The site on this target, an arsenate reductase-like protein from Spirochaeta thermophila, mixes oily and aromatic side chains with acidic ones across helices and loops. An antibody Fv must cover the nonpolar surface while giving polar groups partners to replace the water they lose. All structures and outcomes here are computed predictions, not measurements.

Target: MVCIWRCEVNIIVYGTRKCRNTQKAIRFFKERRIPVQFFDLTERPFSPGEARKIAQALGNDVIDTESRLYRERLAFMEVSLEELLLEHPGALRTPVVREGTRITAGYVPEVWSSWFS

Starting Fv: VH: EVQLVQSGAEVKKPGASVKVSCKASGYNSVALKMYWVRQAPGQGLEWIGEINTYDLDTNFNEKFKSRATLTVDTSTSTAYLELSSLRSEDTAVYYCARLKALSYWGQGTLVTVSS VL: DIQMTQSPSSLSASVGDRVTITCKASQNIGNDLAWFQQKPGKAPKGLIYSASNLQSGVPSRFSGSGSGTDFTLTISSLQPEDFATYYCQQYNSIPQTFGQGTKVEIK

Predicted starting complex, target first:
């Protein structure tokens, strides 16, 4: 069944202002008139509760193995997914996009479209 | 803390195959690759190959590529090395290792190939 | 394949001595070099990564230097527990390769 009125949603986009995919994600929701809350990971870290939920939902999908931080440091260290989220946001596959219990990593507009169809 | 626990010693005849397991216990690490190295008695270290435990991509030392298979079972956090067509010169301690600079090692698995 | 050549193959030294082990790569590997310690009957233990970065829990008497093709592991004041074989390893190119090892014996 198609929702005649746009259902109320709470979208959180975690990323950085310089991340192109984060910018594209914010634009994707704005163009569709979906309210979006941007959390700049350079200004505010995840809470421990958020980090646990994201780690459980995404697992290894949250890791940006092409980032400089990962290639030059984290590939040499025993670091948990929770520690990655809390202390090493430069190695995350941003944006992390959350709607309730649904969480994605990276730019995946096809998935987000399915949340509102 | 992370530990790598390998399967026990094996004795094989020439021409047989061996499958060595390596279970990662402790916490999940962002380090995605498992590495395999061997050491013949009284000899140096020889790199066999690597597997990315997320996308399952593998790279091998060409010396072993035709005889070695690397797999993972994500449900048990266990990596496997299978080496076929064994020869006496394959007698060695086989190690799994973690992190790009091989910072953490399993305890080793002695594989003896003899008639 | 990149060949890694260690010097010396073995050495004897007294407690308190400064020990230097060298490793030469057959081509430029940047800083993609690690050092390991192995005691008899044990798995290797990582000492240094990226040529000069000390692994967690490794005593500060161990240090690494060099880049490109010429690398050095230094033990500033040899201790009895440092009796072992030391290996260098390059991880710049596949296959990864190791030096032949340097056995350090305590006099």
């Amino acid at each position: 069944m198609v929702c005649i009125w746009r259902c109320e949603v709470n979208i959180i986009v975690y990323g950085t202002r310089k991340c192109r995919n984060t910018q594209k994600a914010i634009r994707f929701f704005k163009e569709r008139r979906i309210p979006v809350q941007f959390f700049d990971l350079t200004e505010r870290p995840f809470s421990p509760g958020e980090a646990r939920k994201i780690a459980q939902a995404l697992g290894n999908d949250v890791i940006d193995t092409e980032s400089r931080l990962y290639r030059e440091r984290l590939a040499f260290m025993e670091v948990s997914l929770e520690e990655l989220l809390l202390e090493h946001p430069g190695a995350l596959r941003t944006p992390v996009v959350r709607e309730g219990t649904r969480i994605t990593a990276g730019y995946v507009p096809e998935v987000w479209s399915s949340w509102f169809s | 803390e992370v530990q790598l626990v390998q399967s026990g010693a094996e004795v094989k005849k020439p021409g047989a195959s061996v499958k060595v397991s390596c279970k990662a216990s402790g916490y999940n690490s962002v380090a995605l690759k498992m590495y395999w190295v061997r050491q013949a008695p009284g000899q140096g270290l020889e790199w066999i190959g690597e597997i990315n435990t997320y996308d399952l991509d593998t790279n091998f030392n060409e010396k072993f590529k035709s005889r070695a298979t690397l797999t993972v079972d994500t449900s048990t956090s266990t990596a496997y090395l299978e080496l076929s067509s064994l020869r006496s010169e394959d007698t060695a301690v086989y190690y799994c290792a973690r992190l790009k600079a091989l910072s953490y090692w399993g305890q080793g698995t002695l594989v003896t190939v003899s008639s | 394949d990149i060949q890694m050549t260690q010097s010396p193959s073995s050495l004897s030294a007294s407690v308190g001595d400064r020990v230097t082990i060298t490793c030469k790569a057959s081509q430029n590997i940047g800083n993609d070099l690690a050092w390991f310690q192995q005691k008899p009957g044990k798995a290797p233990k990582g000492l240094i990564y990226s040529a000069s970065n000390l692994q967690s829990g490794v005593p500060s008497r161990f240090s690494g230097s060099g880049s490109g093709t010429d690398f050095t592991l230094t033990i500033s004041s040899l201790q009895p527990e440092d009796f072992a074989t030391y290996y260098c390893q390059q991880y710049n190119s596949i296959p990864q390769t190791f030096g032949q090892g340097t056995k350090v014996e305590i006099k």

Numbering is sequential along each chain. Binder residues are marked VH or VL; all others are the target's. Each variant is built on and compared with the incumbent, the best design so far.

## Variant 1

Problem: VH p.Ser29Lys would impair predicted recognition of the target. True?

Solution: True. VH Ser29, in CDR-H1, hydrogen-bonds to Glu78, whereas the variant has no reliable pose. Lysine complements the acid's charge but may be too long to replace a short hydroxyl.

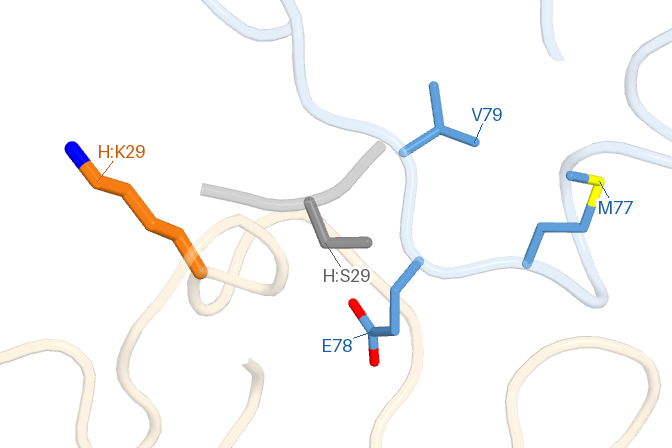
VH p.Ser29Lys overlaid on the earlier pose near Met77, Glu78 and Val79, with the old side chain gray, the new orange and target residues blue. These views use one predicted model apiece and draw its polar contacts as dashes; the text follows the consensus of the predictions, so the two can differ.

## Variant 2

Problem: Is the VH p.Tyr54Leu variant predicted to bind worse?

Solution: Yes, worse. VH Tyr54, in CDR-H2, rests against Asn60 and Asp61 and hydrogen-bonds to the latter. Leucine yields no dependable pose, and a pure hydrocarbon probably suits these polar neighbors poorly.

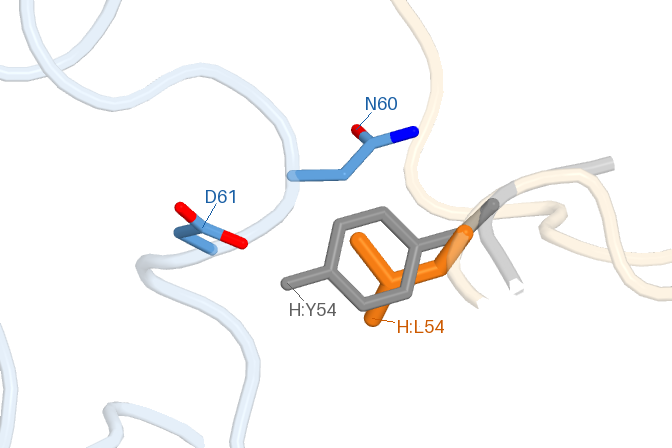
VH p.Tyr54Leu beside Asn60 and Asp61.

## Variant 3

Problem: Is VH p.Ser103Gly deleterious to modelled binding?

Solution: No, it is advantageous, and becomes the incumbent. VH Ser103, in CDR-H3, only grazes Phe76, and glycine makes no lasting contact. The contacts do not explain the gain; added loop freedom might.

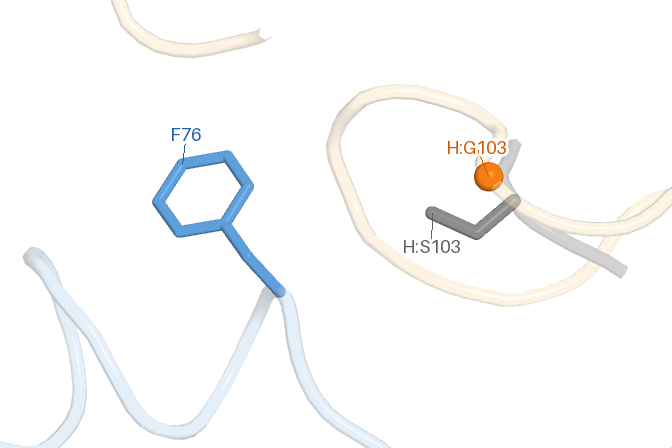
VH p.Ser103Gly with Phe76.

## Variant 4

Problem: VH p.Lys100Phe would weaken computed recognition. True?

Solution: True, severely. VH Lys100, in CDR-H3, lies against Ala75 and Phe76 and shares a backbone hydrogen bond with Ala75. The variant has no credible pose, perhaps because a rigid ring cannot fit where a flexible, charged chain does.

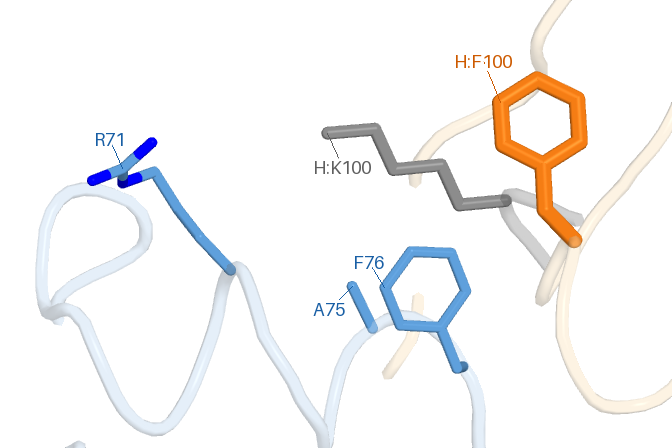
VH p.Lys100Phe near Arg71, Ala75 and Phe76.

## Variant 5

Problem: Is the VL p.Tyr91Ser variant expected to bind worse?

Solution: Yes, far worse. VL Tyr91, in CDR-L3, presses against Phe76. Serine keeps a hydroxyl but loses the ring, and the pose becomes uncertain, suggesting that the aromatic surface matters.

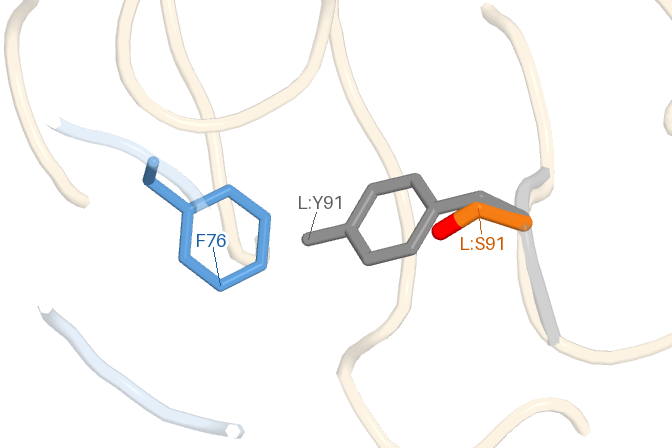
VL p.Tyr91Ser overlaid on the earlier pose beside Phe76.

## Variant 6

Problem: Is VH p.Ala31Ile deleterious to predicted binding?

Solution: Yes, strongly. VH Ala31, in CDR-H1, brushes Tyr70, Leu74, Ala75 and Met77. Isoleucine gives no trustworthy pose, so what resembles a gap to fill may be too tight for a branched side chain.

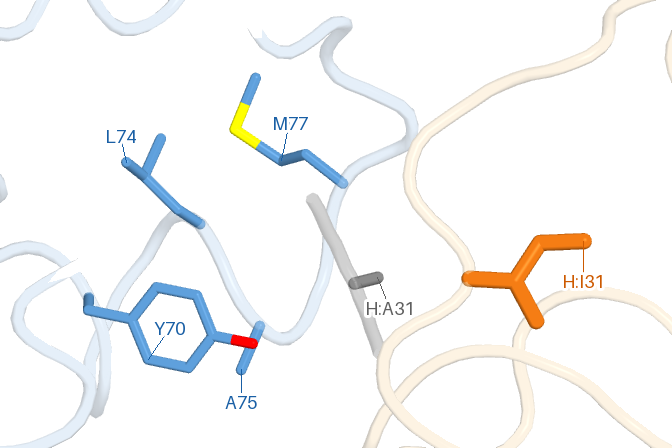
VH p.Ala31Ile overlaid on the earlier pose among Tyr70, Leu74, Ala75 and Met77.

## Variant 7

Problem: VH p.Tyr54His would impair modelled recognition. True?

Solution: Not true; it improves, and the change is kept. In the incumbent, VH Tyr54 touches Asn60 and Asp61 but no longer makes its hydrogen bond. Histidine stays against Asn60 and bonds to Asp61, while VH Val30 gains packing on Tyr70. A smaller polar side chain seems to fit better.

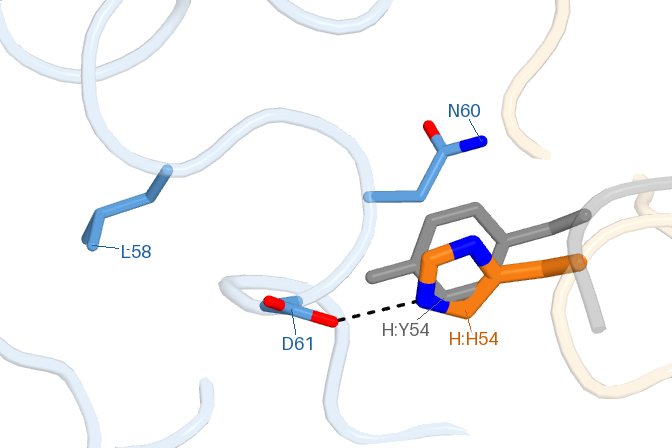
VH p.Tyr54His near Leu58, Asn60 and Asp61.

## Variant 8

Problem: Is the VH p.Val30Leu variant predicted to bind worse?

Solution: Yes, much worse. VH Val30, in CDR-H1, nestles among Ile63, Tyr70, Val79, Leu81 and Leu84, its backbone hydrogen-bonding to Tyr70 and Val79. Leucine keeps those bonds and most neighbors, trading packing on Tyr70 for Leu74. So modest a swap hardly explains the loss, though the pocket may demand valine's compact shape.

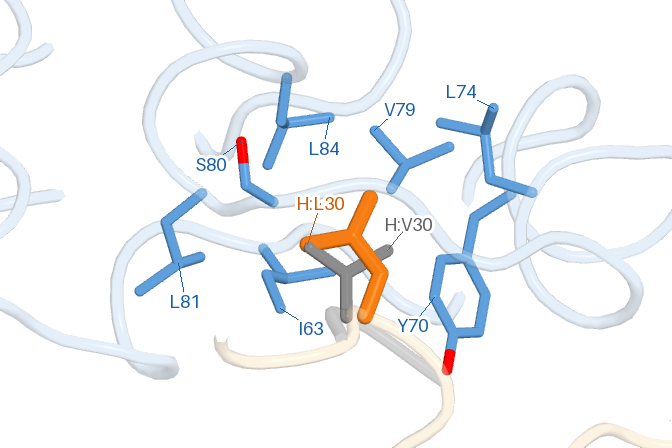
VH p.Val30Leu among Ile63, Tyr70, Leu74, Val79, Ser80, Leu81 and Leu84.

## Variant 9

Problem: Is VL p.Tyr49Val deleterious to computed binding?

Solution: Yes, markedly. The framework residue VL Tyr49 leans on Phe76, which valine scarcely reaches. The pose shifts: VH Val30 loses its packing and hydrogen bond with Tyr70, and VH Leu99 leaves Glu78. The ring apparently steadies the wider interface.

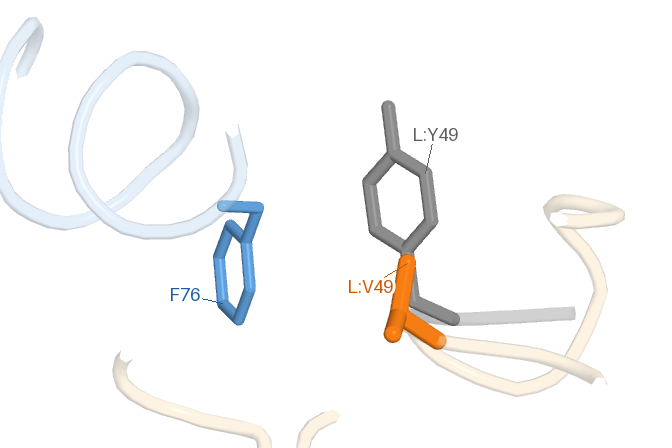
VL p.Tyr49Val beside Phe76.

## Variant 10

Problem: VL p.Tyr91Met would impair predicted recognition. True?

Solution: True, and heavily. VL Tyr91's contact with Phe76 gives way to an unresolved pose. Methionine is large and hydrophobic, so a flat ring seems to offer something that oily bulk does not.

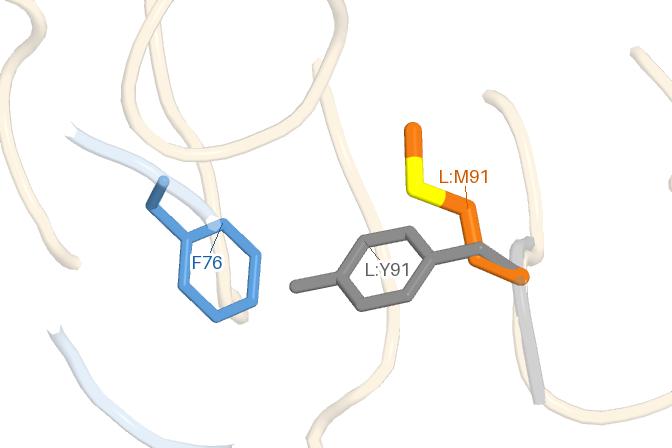
VL p.Tyr91Met overlaid on the earlier pose beside Phe76.

## Variant 11

Problem: Is the VL p.Tyr91Gly variant expected to bind worse?

Solution: Yes, far worse. Glycine removes the side chain that meets Phe76, and no convincing pose emerges. As with serine and methionine, the missing ring is the likely cause.

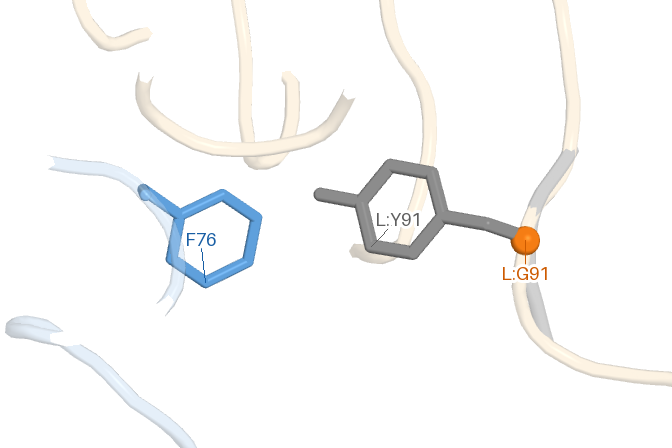
VL p.Tyr91Gly overlaid on the earlier pose beside Phe76.

## Variant 12

Problem: Is VH p.Leu99Gly/p.Ala101Gly with VL p.Gln55Arg deleterious to modelled binding?

Solution: No, it is advantageous, and all three changes carry forward. In CDR-H3, VH Leu99 gives up packing on Phe76, Met77 and Glu78, and VH Ala101 on Phe76; the glycines merely skim Ala75 and Phe76, respectively. In CDR-L2, VL Arg55 hydrogen-bonds to the Phe76 backbone, where glutamine had no stable contact.

VH Tyr104 gains packing on Met77 and a bond to the Glu78 backbone, while VH Val30 exchanges Leu81 for Leu74. A trimmer loop may let neighbors approach, but no single change can be credited.

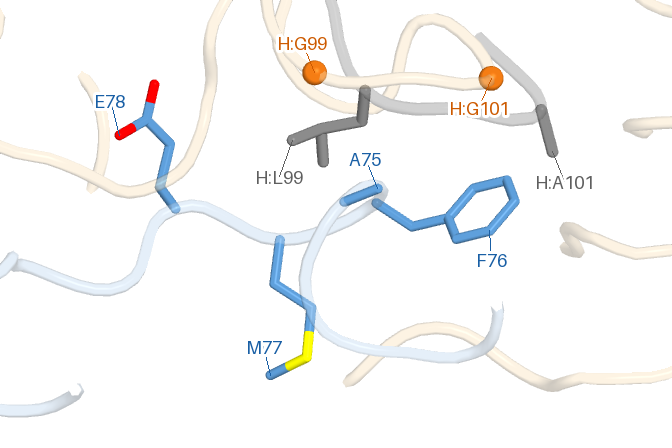
VH p.Leu99Gly/p.Ala101Gly near Ala75, Phe76, Met77 and Glu78.

## Variant 13

Problem: VH p.Arg98Ile would weaken computed recognition. True?

Solution: True, by a wide margin. VH Arg98, in CDR-H3, lies against Glu78 and forms a salt bridge with it. Isoleucine cannot pair with the carboxylate, which probably explains why no firm pose is found.

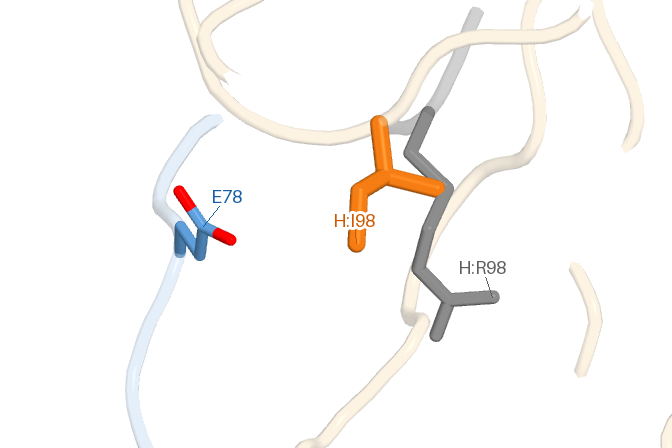
VH p.Arg98Ile beside Glu78.

## Variant 14

Problem: Is the VH p.His54Ser variant predicted to bind worse?

Solution: No, about equally, so histidine stays. Serine retains the contact with Asn60 but drops the hydrogen bond to Asp61. That bond thus looks dispensable; given the tyrosine and leucine results, modest size and polarity may matter more.

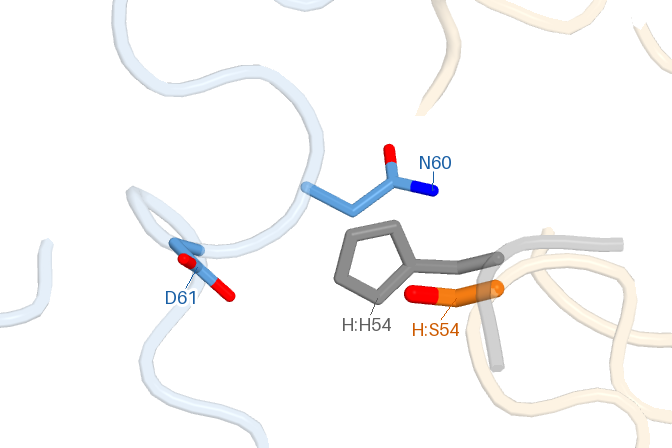
VH p.His54Ser beside Asn60 and Asp61.

## Variant 15

Problem: Is VH p.Gly101Arg with VL p.Ser50Thr/p.Tyr91Asn deleterious to expected binding?

Solution: Yes, severely. VH Gly101 and VL Ser50, in CDR-L2, lightly touch Phe76, while VL Tyr91 sits firmly against it. The variant has no reliable pose. Losing the tyrosine could suffice, judging by earlier variants, but crowding from the other changes cannot be excluded.

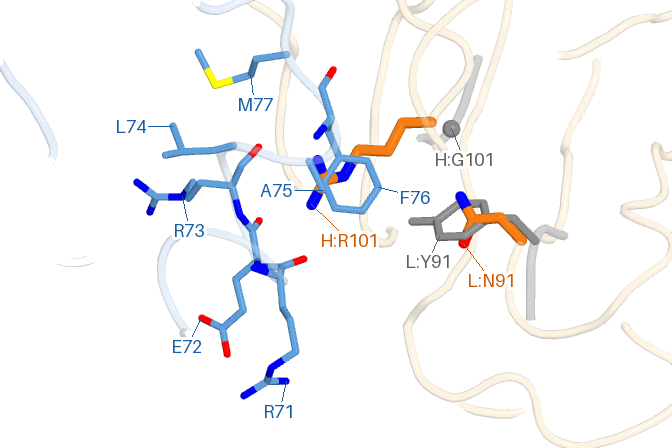
VH p.Gly101Arg and VL p.Tyr91Asn overlaid on the earlier pose near target residues Arg71 through Met77.

## Variant 16

Problem: VH p.Lys100Gln would impair modelled recognition. True?

Solution: True, greatly. Glutamine could in principle keep lysine's backbone bond to Ala75, yet the pose is unsettled. With phenylalanine also disfavored, lysine's positive charge or its slender reach along Ala75 and Phe76 seems important.

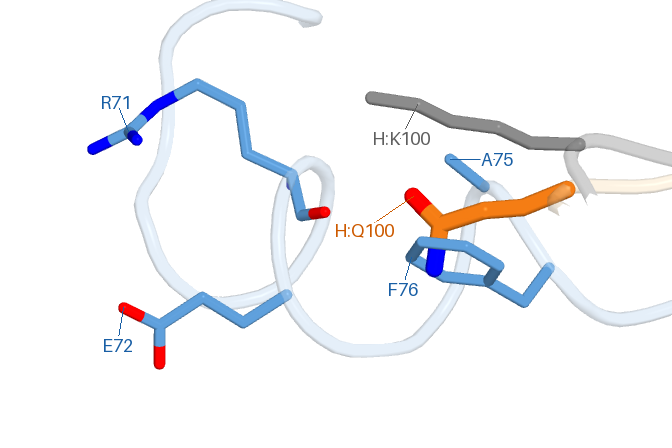
VH p.Lys100Gln overlaid on the earlier pose near Arg71, Glu72, Ala75 and Phe76.

## Variant 17

Problem: Is the VH p.Asp57Lys variant predicted to bind worse?

Solution: No, better, and it replaces the incumbent. Neither side chain at this CDR-H2 position makes a persistent target contact. Elsewhere, VH Tyr27 gains packing on Glu78 and Val79 and a bond to the Glu78 backbone, while VH Val30 leaves Leu74. The effect appears indirect, possibly a better charge match to the site's acids.

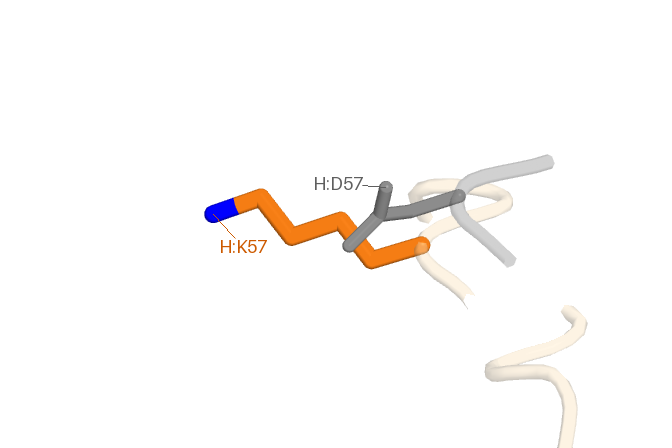
VH p.Asp57Lys, with no target residue close enough to draw.

## What the target wants

The best design combines VH p.Tyr54His/p.Asp57Lys/p.Leu99Gly/p.Ala101Gly/p.Ser103Gly with VL p.Gln55Arg. It has a confidently modelled interface and is predicted to bind far better than the starting Fv.

Final Fv: VH: EVQLVQSGAEVKKPGASVKVSCKASGYNSVALKMYWVRQAPGQGLEWIGEINTHDLKTNFNEKFKSRATLTVDTSTSTAYLELSSLRSEDTAVYYCARGKGLGYWGQGTLVTVSS VL: DIQMTQSPSSLSASVGDRVTITCKASQNIGNDLAWFQQKPGKAPKGLIYSASNLRSGVPSRFSGSGSGTDFTLTISSLQPEDFATYYCQQYNSIPQTFGQGTKVEIK

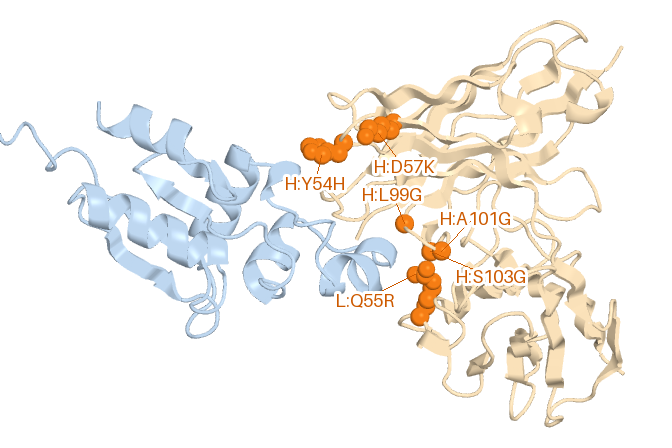
The final complex, with the target pale blue, the binder pale orange and side chains differing from the start as orange spheres.

The predictions favor an interface built around Phe76, Glu78 and the hydrophobic pocket by Tyr70. Phe76 wants the aromatic rings of VL Tyr49 and VL Tyr91, with VH Lys100 alongside. Glu78 wants the positive charge of VH Arg98 and the short hydroxyl of VH Ser29. The pocket prefers compact VH Val30, with little VH Ala31 next door, while Asn60 and Asp61 suit histidine or serine at VH 54.

Glycine at VH 103 and lysine at VH 57 are also favored, as are glycines at VH 99 and 101 together with VL Arg55. The predictions argue against removing either tyrosine ring, enlarging VH 29 to 31, replacing VH Arg98 or VH Lys100 with neutral residues, or putting a purely oily side chain at VH 54.